# Fitting a helical minibinder to an SRPBCC domain

The surface covered by the binder was a patchwork of helices, strands and loops on an SRPBCC domain-containing protein from Glutamicibacter. The binder was a 63-residue miniprotein with three helices. All structures and effects described here came from computation, with no experimental measurement.

Target sequence: MTRIDTTERMLNAVPERVYEALTDGAALQAWLPPAGMRAEFLALDPRPGGSFHMILHYPPGQAGLGKSTATTDEVVGHYTELVPHERVVLDVHFVNPDGSHTEAMTMSFDIALAANGTLVNFSAENPPASISASDHHVGMSQSLEQLAEYLIAQAERERG

Starting binder: RPYLGFLFLFALYWSDSGGGDPEYLEEAKYYFRKYVATGDEEYLRKFQEAAAKFAESYRRAQQ

Predicted structure:
């Protein structure tokens, strides 16, 4: 039995910009990491079967928070499906200190033009069983808020 | 709430791998929920302390 946690958000950006934010390395580094962390991509190849390989770095002075190493968490995965401007799907794992991989979680983003913007649905299939759906929804919704803020800032830079 | 997504995605995503001390994980979850509910930075600090103890126990269990 596989649980699917989901959340959605209306975004003030056209579907093409939303899709770009899910596939471009600079965009992903700007919005995807939790606040206070920094993403480093060792590989990023947005095509079916393409690598998604990211190191998350904890803030300086926050020693001991990482589970891959004391200061980092390593995410390894691949894109499984990309439909331009409509859908992005990834399978991701964390890397344990001994080099083994956790079970995969499947992250899906569905993008649809709506009357007042673009609706994005974010789904996580096979999330850690120990996290409640309520707690996970808080974190997933925060990620979509970060995406929304990034897209607004991007649009403002392009006008100015 | 600059650490909200950070607190969830990172601290809880790993819990299902069967490593680490569950008491520290439950303590971290408790302080996370208190921080979310109140915005009180003392709960964020307590969350970070418990999360670091959990992470250390997780790394040690994998050694």
């Amino acid at each position: 039995m596989t649980r699917i946690d989901t959340t959605e958000r209306m975004l003030n950006a056209v579907p093409e910009r939303v899709y770009e934010a899910l596939t471009d390395g600079a965009a992903l580094q700007a919005w995807l990491p939790p606040a206070g962390m920094r993403a480093e991509f060792l590989a990023l190849d947005p095509r079916p079967g393409g690598s998604f390989h990211m190191i998350l770095h904890y803030p300086p002075g926050q020693a001991g928070l990482g589970k891959s190493t004391a200061t980092t968490d390593e995410v390894v995965g691949h894109y499984t499906e990309l439909v331009p401007h409509e859908r992005v799907v990834l399978d991701v794992h964390f890397v344990n200190p001994d080099g083994s991989h956790t079970e995969a979680m499947t992250m899906s983003f569905d993008i649809a033009l709506a009357a007042n913007g673009t609706l994005v649905n974010f789904s996580a299939e096979n999330p850690p069983a120990s996290i409640s759906a309520s707690d996970h929804h808080v974190g997933m919704s925060q990620s979509l808020e970060q995406l929304a803020e990034y897209l607004i800032a991007q649009a403002e830079r392009e006008r100015g | 709430r600059p650490y909200l997504g950070f607190l969830f995605l990172f601290a809880l995503y790993w819990s299902d791998s069967g490593g680490g001390d569950p008491e520290y994980l439950e303590e971290a979850k408790y302080y996370f929920r208190k921080y979310v509910a109140t915005g009180d930075e003392e709960y964020l600090r307590k969350f970070q302390e418990a999360a670091a103890k959990f992470a250390e126990s997780y790394r040690r269990a994998q050694q």

Each mutant was built from the working design, the best one so far, and compared with it. Substitutions always refer to the binder.

## The first helix

The first mutant combined F6L, K29Y and Q62R. Phe6 had no consistent partner, Lys29 hydrogen-bonded to the backbone of target Ser130, and Gln62 rested against target Asn96 and Pro97. Predicted affinity came out far behind that of the working design. No reliable binding mode emerged, and the loss could not be assigned to any one substitution.

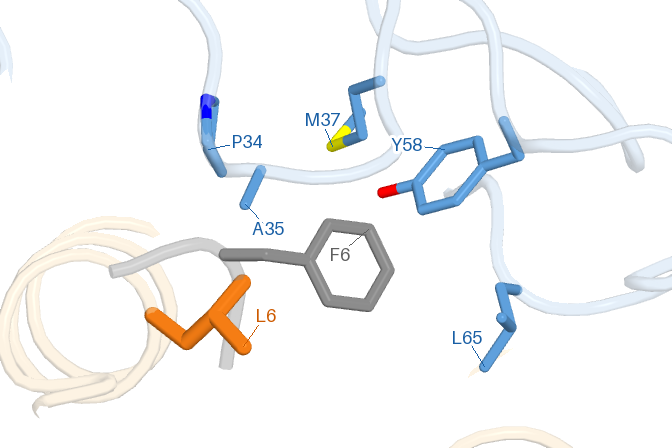
F6L overlaid on the earlier design's pose near target Pro34 and Met37, with the old side chain gray, the new one orange and target residues blue. Only one of the repeated predictions is pictured each time, with dashes for its possible hydrogen bonds; the text goes by what most predictions agree on, which may be fewer bonds.

W14M replaced an indole that touched target Lys67, Asp73, Phe94 and Thr102. This mutant was expected to bind more weakly. Methionine reached only target Thr102 and Pro128, suggesting that in this setting a thin, flexible chain covered the surface less well than the ring.

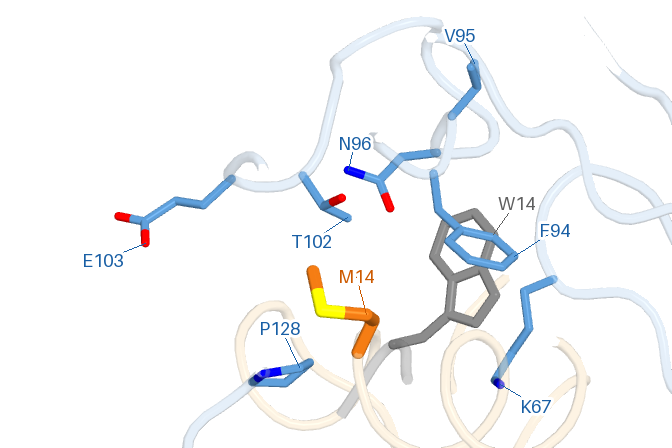
W14M with target Lys67, Phe94, Thr102 and Pro128.

F6H put a polar ring in place of the unengaged Phe6. Modelled affinity worsened. Histidine touched target Pro34 and hydrogen-bonded to target Ser143, so the added contacts did not explain the decline.

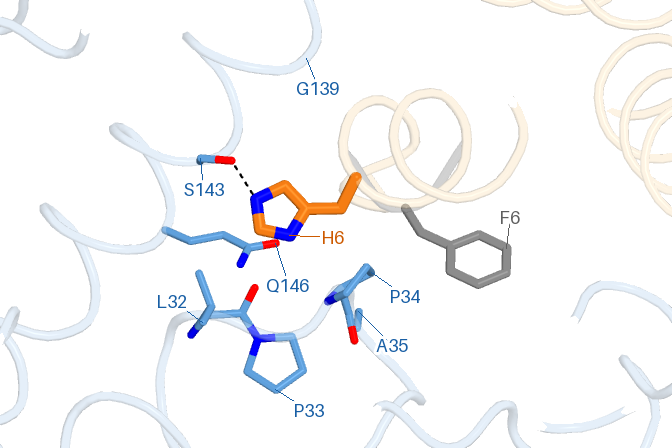
F6H with target Pro34 and Ser143.

F6Y, L9A and Y13I were introduced together. Of the original residues, only Tyr13 had a regular partner, target Pro128. Computed affinity fell far behind, and the complex could not be modelled with confidence. Shrinking two side chains may have removed useful surface, but the substitutions were not separated.

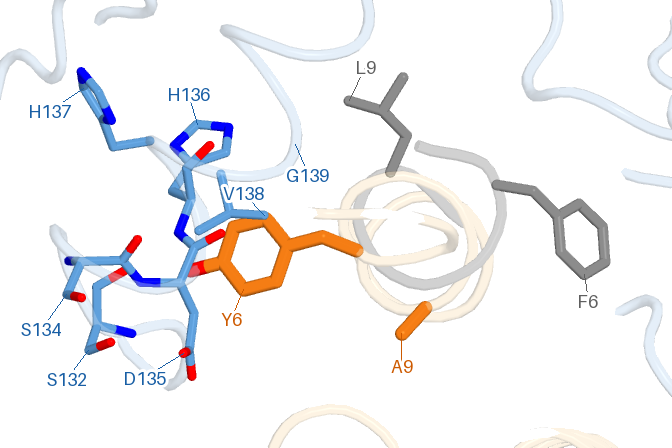
F6Y and L9A overlaid on the earlier design's pose near target Asp135, His136 and Gly139.

## Helix 1 and its flanks

A11L enlarged an alanine that only grazed target Lys67. Much stronger binding was predicted, and this mutant became the working design. Leu11 itself had no lasting partner, but the binder shifted. Its Tyr3 met target Gln146 and Glu149, and its Gly5 backbone hydrogen-bonded to Gln146, while some earlier contacts disappeared. The benefit was probably indirect, arising from how the helix was seated.

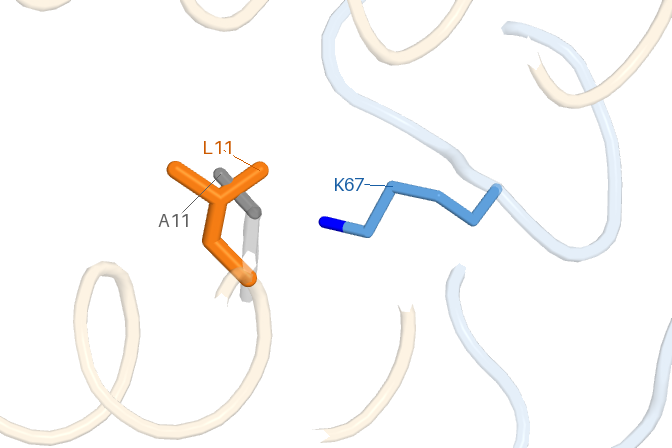
A11L beside target Lys67.

L12F altered a leucine lying against target Ile131 and Asp135. Predicted affinity worsened sharply. Phenylalanine kept Ile131 but exchanged Asp135 for target Ser130, and binder Gly5 and Phe6 lost their backbone hydrogen bonds to target Gln146 and Ser143. A poorly fitting ring may have disturbed the far end of the helix.

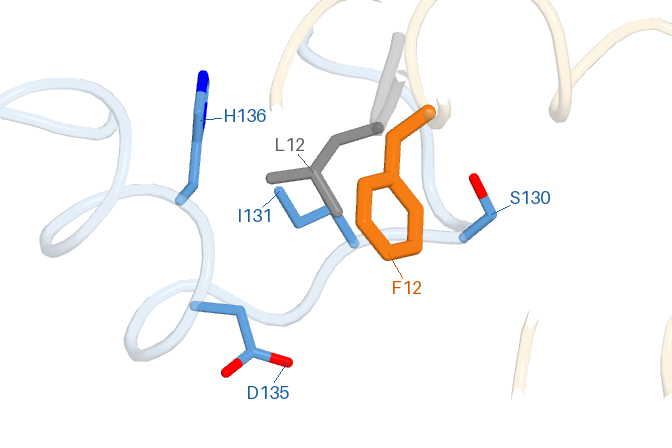
L12F with target Ser130, Ile131 and Asp135.

Y3A removed a ring, in the loop before helix 1, that contacted target Trp31, Gln146 and Glu149. Computed affinity came out about even, and the working design kept tyrosine. Alanine retained only Gln146, implying that the ring's other contacts contributed little.

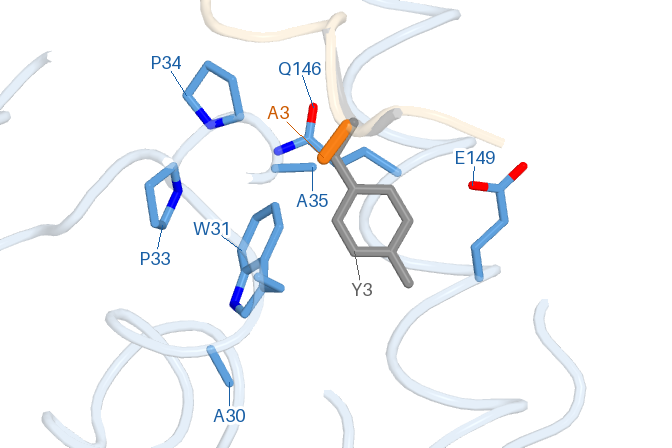
Y3A with target Trp31, Gln146 and Glu149.

The next mutant carried L4K, F10Y and A55G. Leu4 brushed target Pro34 and Gln146, Phe10 lay on target Val75 and Phe94, and Ala55 in helix 3 met target Leu65 and Lys67. Much weaker binding was expected. The binder moved, Tyr10 hydrogen-bonded to target His136, and Lys4 met target Gln142, while Gly55 made only glancing contact. Losing the bond between binder Gly5 and target Gln146 may have mattered, as may glycine's tendency to loosen helices.

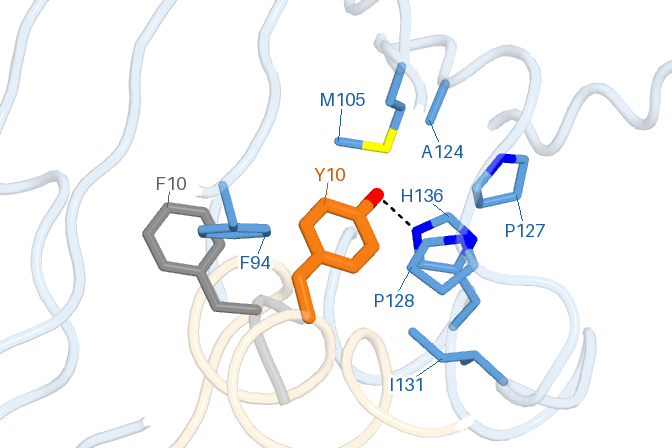
F10Y with target Phe94, Met105 and His136.

F32Y, Q48A and R59Q followed. Phe32 in helix 2 covered target Val138 and Gln142, and Gln48 skimmed target Gln62 and Leu65. Arg59 hydrogen-bonded to the backbone of target Gly64 and Gly66 and touched target Lys67, Thr69, Ala70 and Pro97. Modelled affinity dropped steeply. Tyr32 added a hydrogen bond to Gln142, but Ala48 had no regular partner and Gln59 kept only Thr69. Arginine's lost reach was a plausible cause, although it was never tested alone.

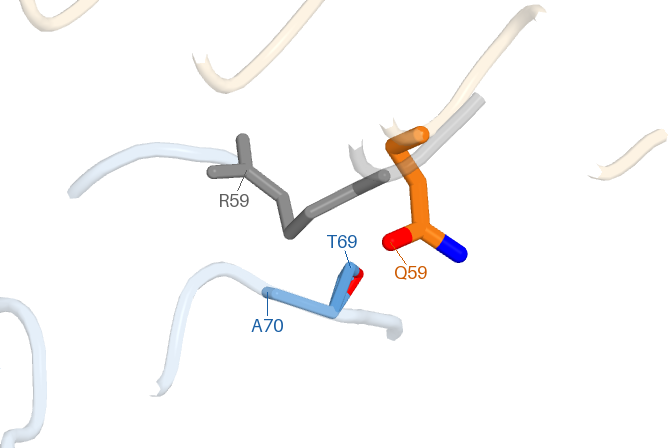
R59Q near target Thr69 and Ala70, with the old binder overlaid on the new pose.

## Helix 3 and the contact face of helix 1

Y58Q replaced a tyrosine that leaned on target Lys67 and hydrogen-bonded to target Asn96. Predicted affinity came out ahead, and the substitution joined the working design. Gln58 made no persistent contact, but binder Trp14 took over the bond to Asn96 while giving up other partners, and binder Leu4 settled against target Pro34. Removing the ring may have let helix 1 adjust.

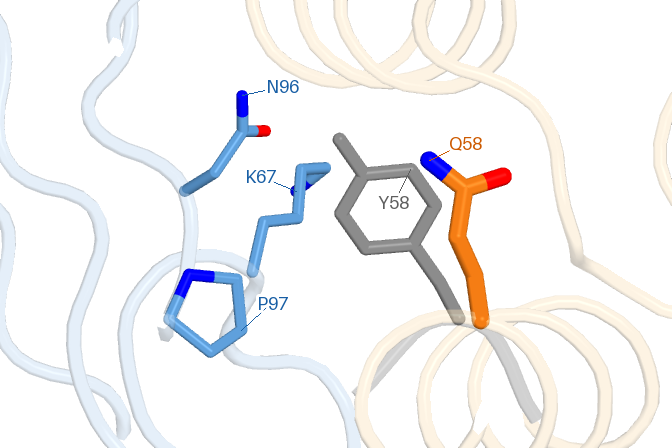
Y58Q with target Lys67, Asn96 and Pro97.

Q62N shortened the binder glutamine resting on target Asn96 and Pro97. Binding was expected to be on par with the working design, which stayed unchanged. Asn62 instead formed a backbone-to-backbone hydrogen bond with target Asp98, apparently an even trade.

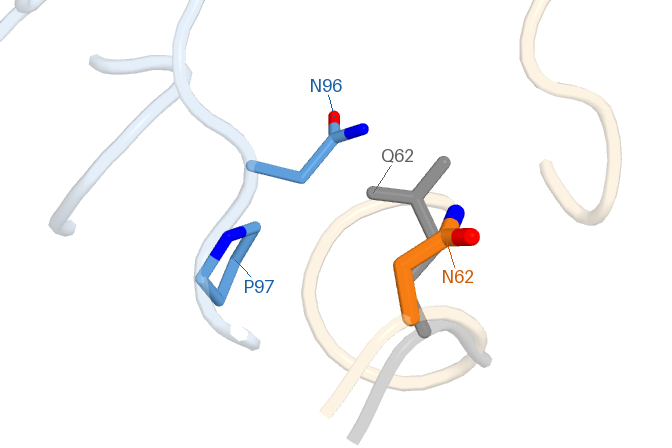
Q62N with target Asn96 and Pro97.

L9F, D16F and Q63M were combined next. Leu9 now contacted target Phe122, Gly139 and Met140. Asp16 touched target Pro128 and hydrogen-bonded to target Ser130, and Gln63 grazed target Pro97. Computed affinity worsened greatly. The binder shifted, both new rings met target Phe94, and Met63 had no regular partner. The added bulk may have been incompatible with the earlier seating.

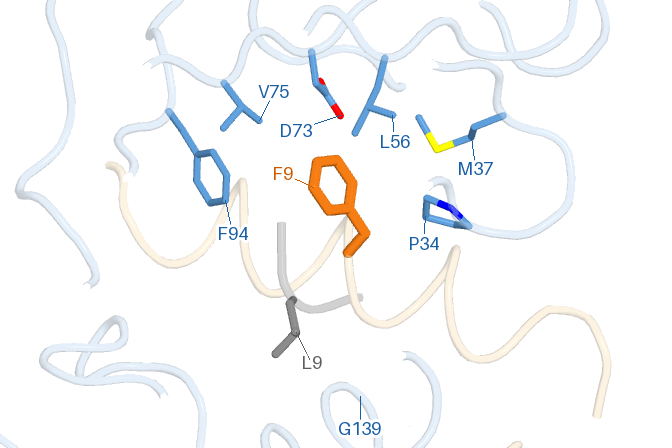
L9F with target Pro34, Met37, Leu56 and Phe94.

Another mutant joined L9E, Y13L and Q48L. Leu9 had the same partners, and Gln48 remained peripheral. Tyr13 lay among target Phe94, Ala104, Met105, Pro128 and Ile131 and hydrogen-bonded to target His136. Predicted affinity came out far behind. Glu9 bonded to His136 but left Phe122 and Met140, Leu13 lost tyrosine's bond and part of its packing, and Leu48 stayed marginal. A charge in nonpolar surroundings and the missing ring were both plausible costs.

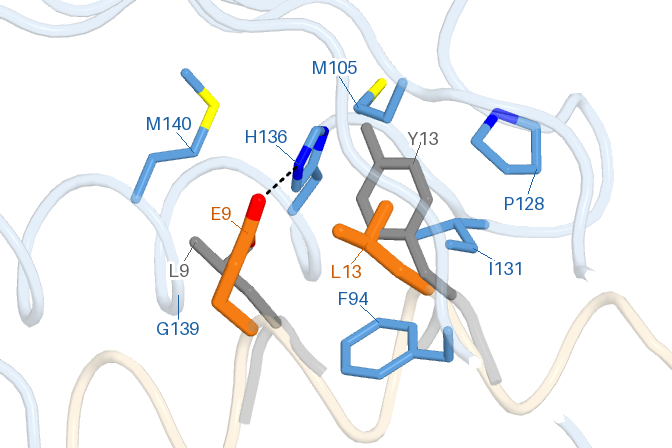
Y13L and L9E with target Phe94, His136, Gly139 and Met140.

Q48A was then tested alone, removing the side chain that skimmed target Gln62 and Leu65. Much weaker binding was predicted, and no dependable complex was obtained. Such light contacts did not explain the effect. The result also cautioned against blaming R59Q for the earlier loss, since that mutant had included Q48A.

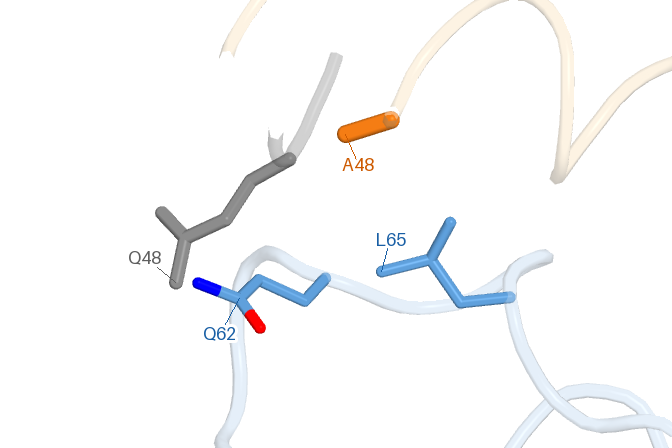
Q48A near target Gln62 and Leu65.

## The N-terminal loop and the packing of helices 1 and 3

Y3R, F10V and W14M were made together. Tyr3 touched target Glu145, Gln146 and Glu149, and Phe10 met target Met54 and Phe94. Trp14 contacted target Lys67 and bonded to target Asn96. Modelled affinity improved, and all three entered the working design.

Arg3 hydrogen-bonded to the backbone of target Ala30 and Pro33, where exposed carbonyls would suit a guanidinium group. Val10 met target Lys67, Asp73 and Phe94, and Met14 met target Lys67, Phe94, Val95 and Asn96. Binder Phe6 gained Met54, perhaps using space vacated by Phe10. No single substitution could take the credit. W14M had been unfavorable alone in the starting design, so either its surroundings mattered or its companions outweighed it.

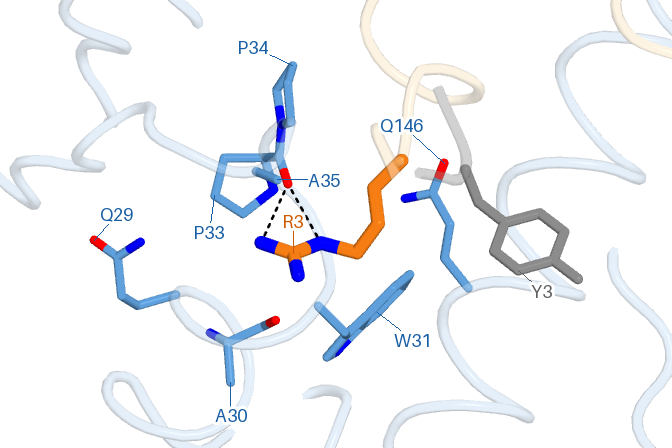
Y3R with target Ala30, Trp31, Pro33 and Pro34.

L12V shortened the leucine against target Ile131 and Asp135. Computed affinity came out far behind. Valine kept only Ile131, and binder Phe6 lost target Val75, Phe94 and Met107. With both a larger and a smaller residue disfavored, leucine's shape appeared to help position the whole helix.

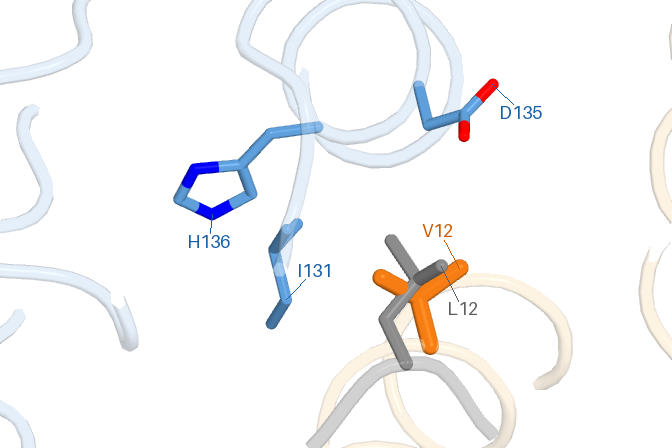
L12V with target Ile131 and Asp135.

L9N placed an amide where leucine contacted target Met105, Gly139 and Met140. This mutant was expected to bind more weakly. Asparagine retained only Gly139, and binder Phe6 again lost target Val75, Phe94 and Met107. A polar group was probably a poor match for the methionines.

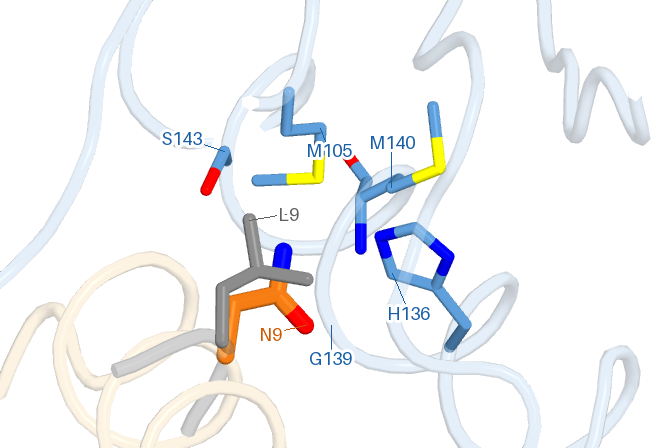
L9N with target Met105, Gly139 and Met140.

A55R lengthened the alanine facing target Lys67. Predicted affinity worsened. Arginine touched target Leu65 and formed a salt bridge with target Asp73, but binder Phe6 left target Val75 and Phe94. The new charge pair apparently did not repay the disturbed packing.

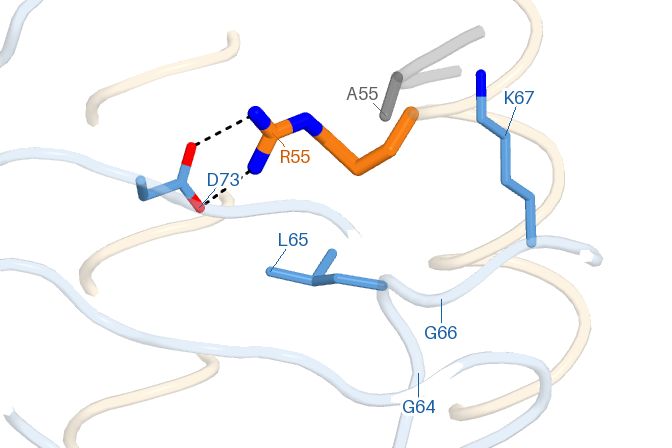
A55R with target Leu65, Lys67 and Asp73.

## What the surface asks of a binder

The best design carried Y3R, F10V, A11L, W14M and Y58Q. Its interface was modelled with confidence, and its predicted binding was far stronger than that of the starting design.

Final binder: RPRLGFLFLVLLYMSDSGGGDPEYLEEAKYYFRKYVATGDEEYLRKFQEAAAKFAESQRRAQQ

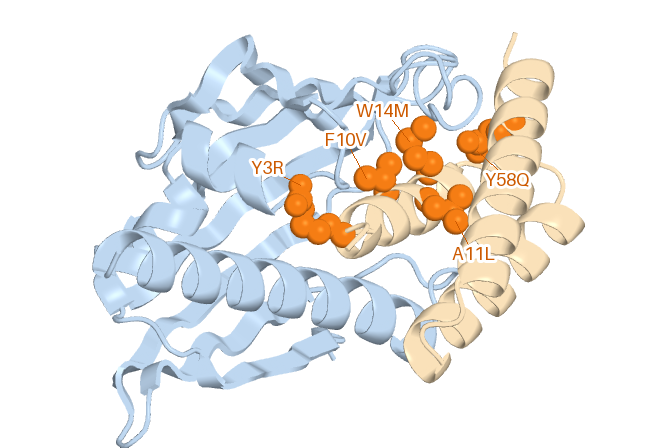
The final complex, with the target pale blue, the binder pale orange and side chains that differ from the start shown as orange spheres.

The predictions favored an interface carried by a largely nonpolar helix 1. Binder Phe6 sat among target Leu32, Met54, Leu56, Val75, Phe94 and Met107, while Tyr13 combined aromatic packing with a hydrogen bond to target His136. Leucine was preferred at binder position 9 against the target's methionines, at 12 against target Ile131 and Asp135, and over alanine at 11. Valine at 10 and methionine at 14, both against target Phe94, were favored as a set with arginine at 3.

Polar contacts bordered this core. Binder Arg3 and Arg59 reached the backbone of target loops, the start of helix 1 bonded to target Ser143 and Gln146, and binder Lys29 and Arg33 paired with target Asp135, although these contacts were not tested in isolation. In helix 3, the predictions favored alanine at 55, glutamine over tyrosine at 58, and keeping Gln48. They argued against polar residues at 6 and 9, resizing Leu12, and adding a hydrogen bond or salt bridge at the expense of helix 1 packing.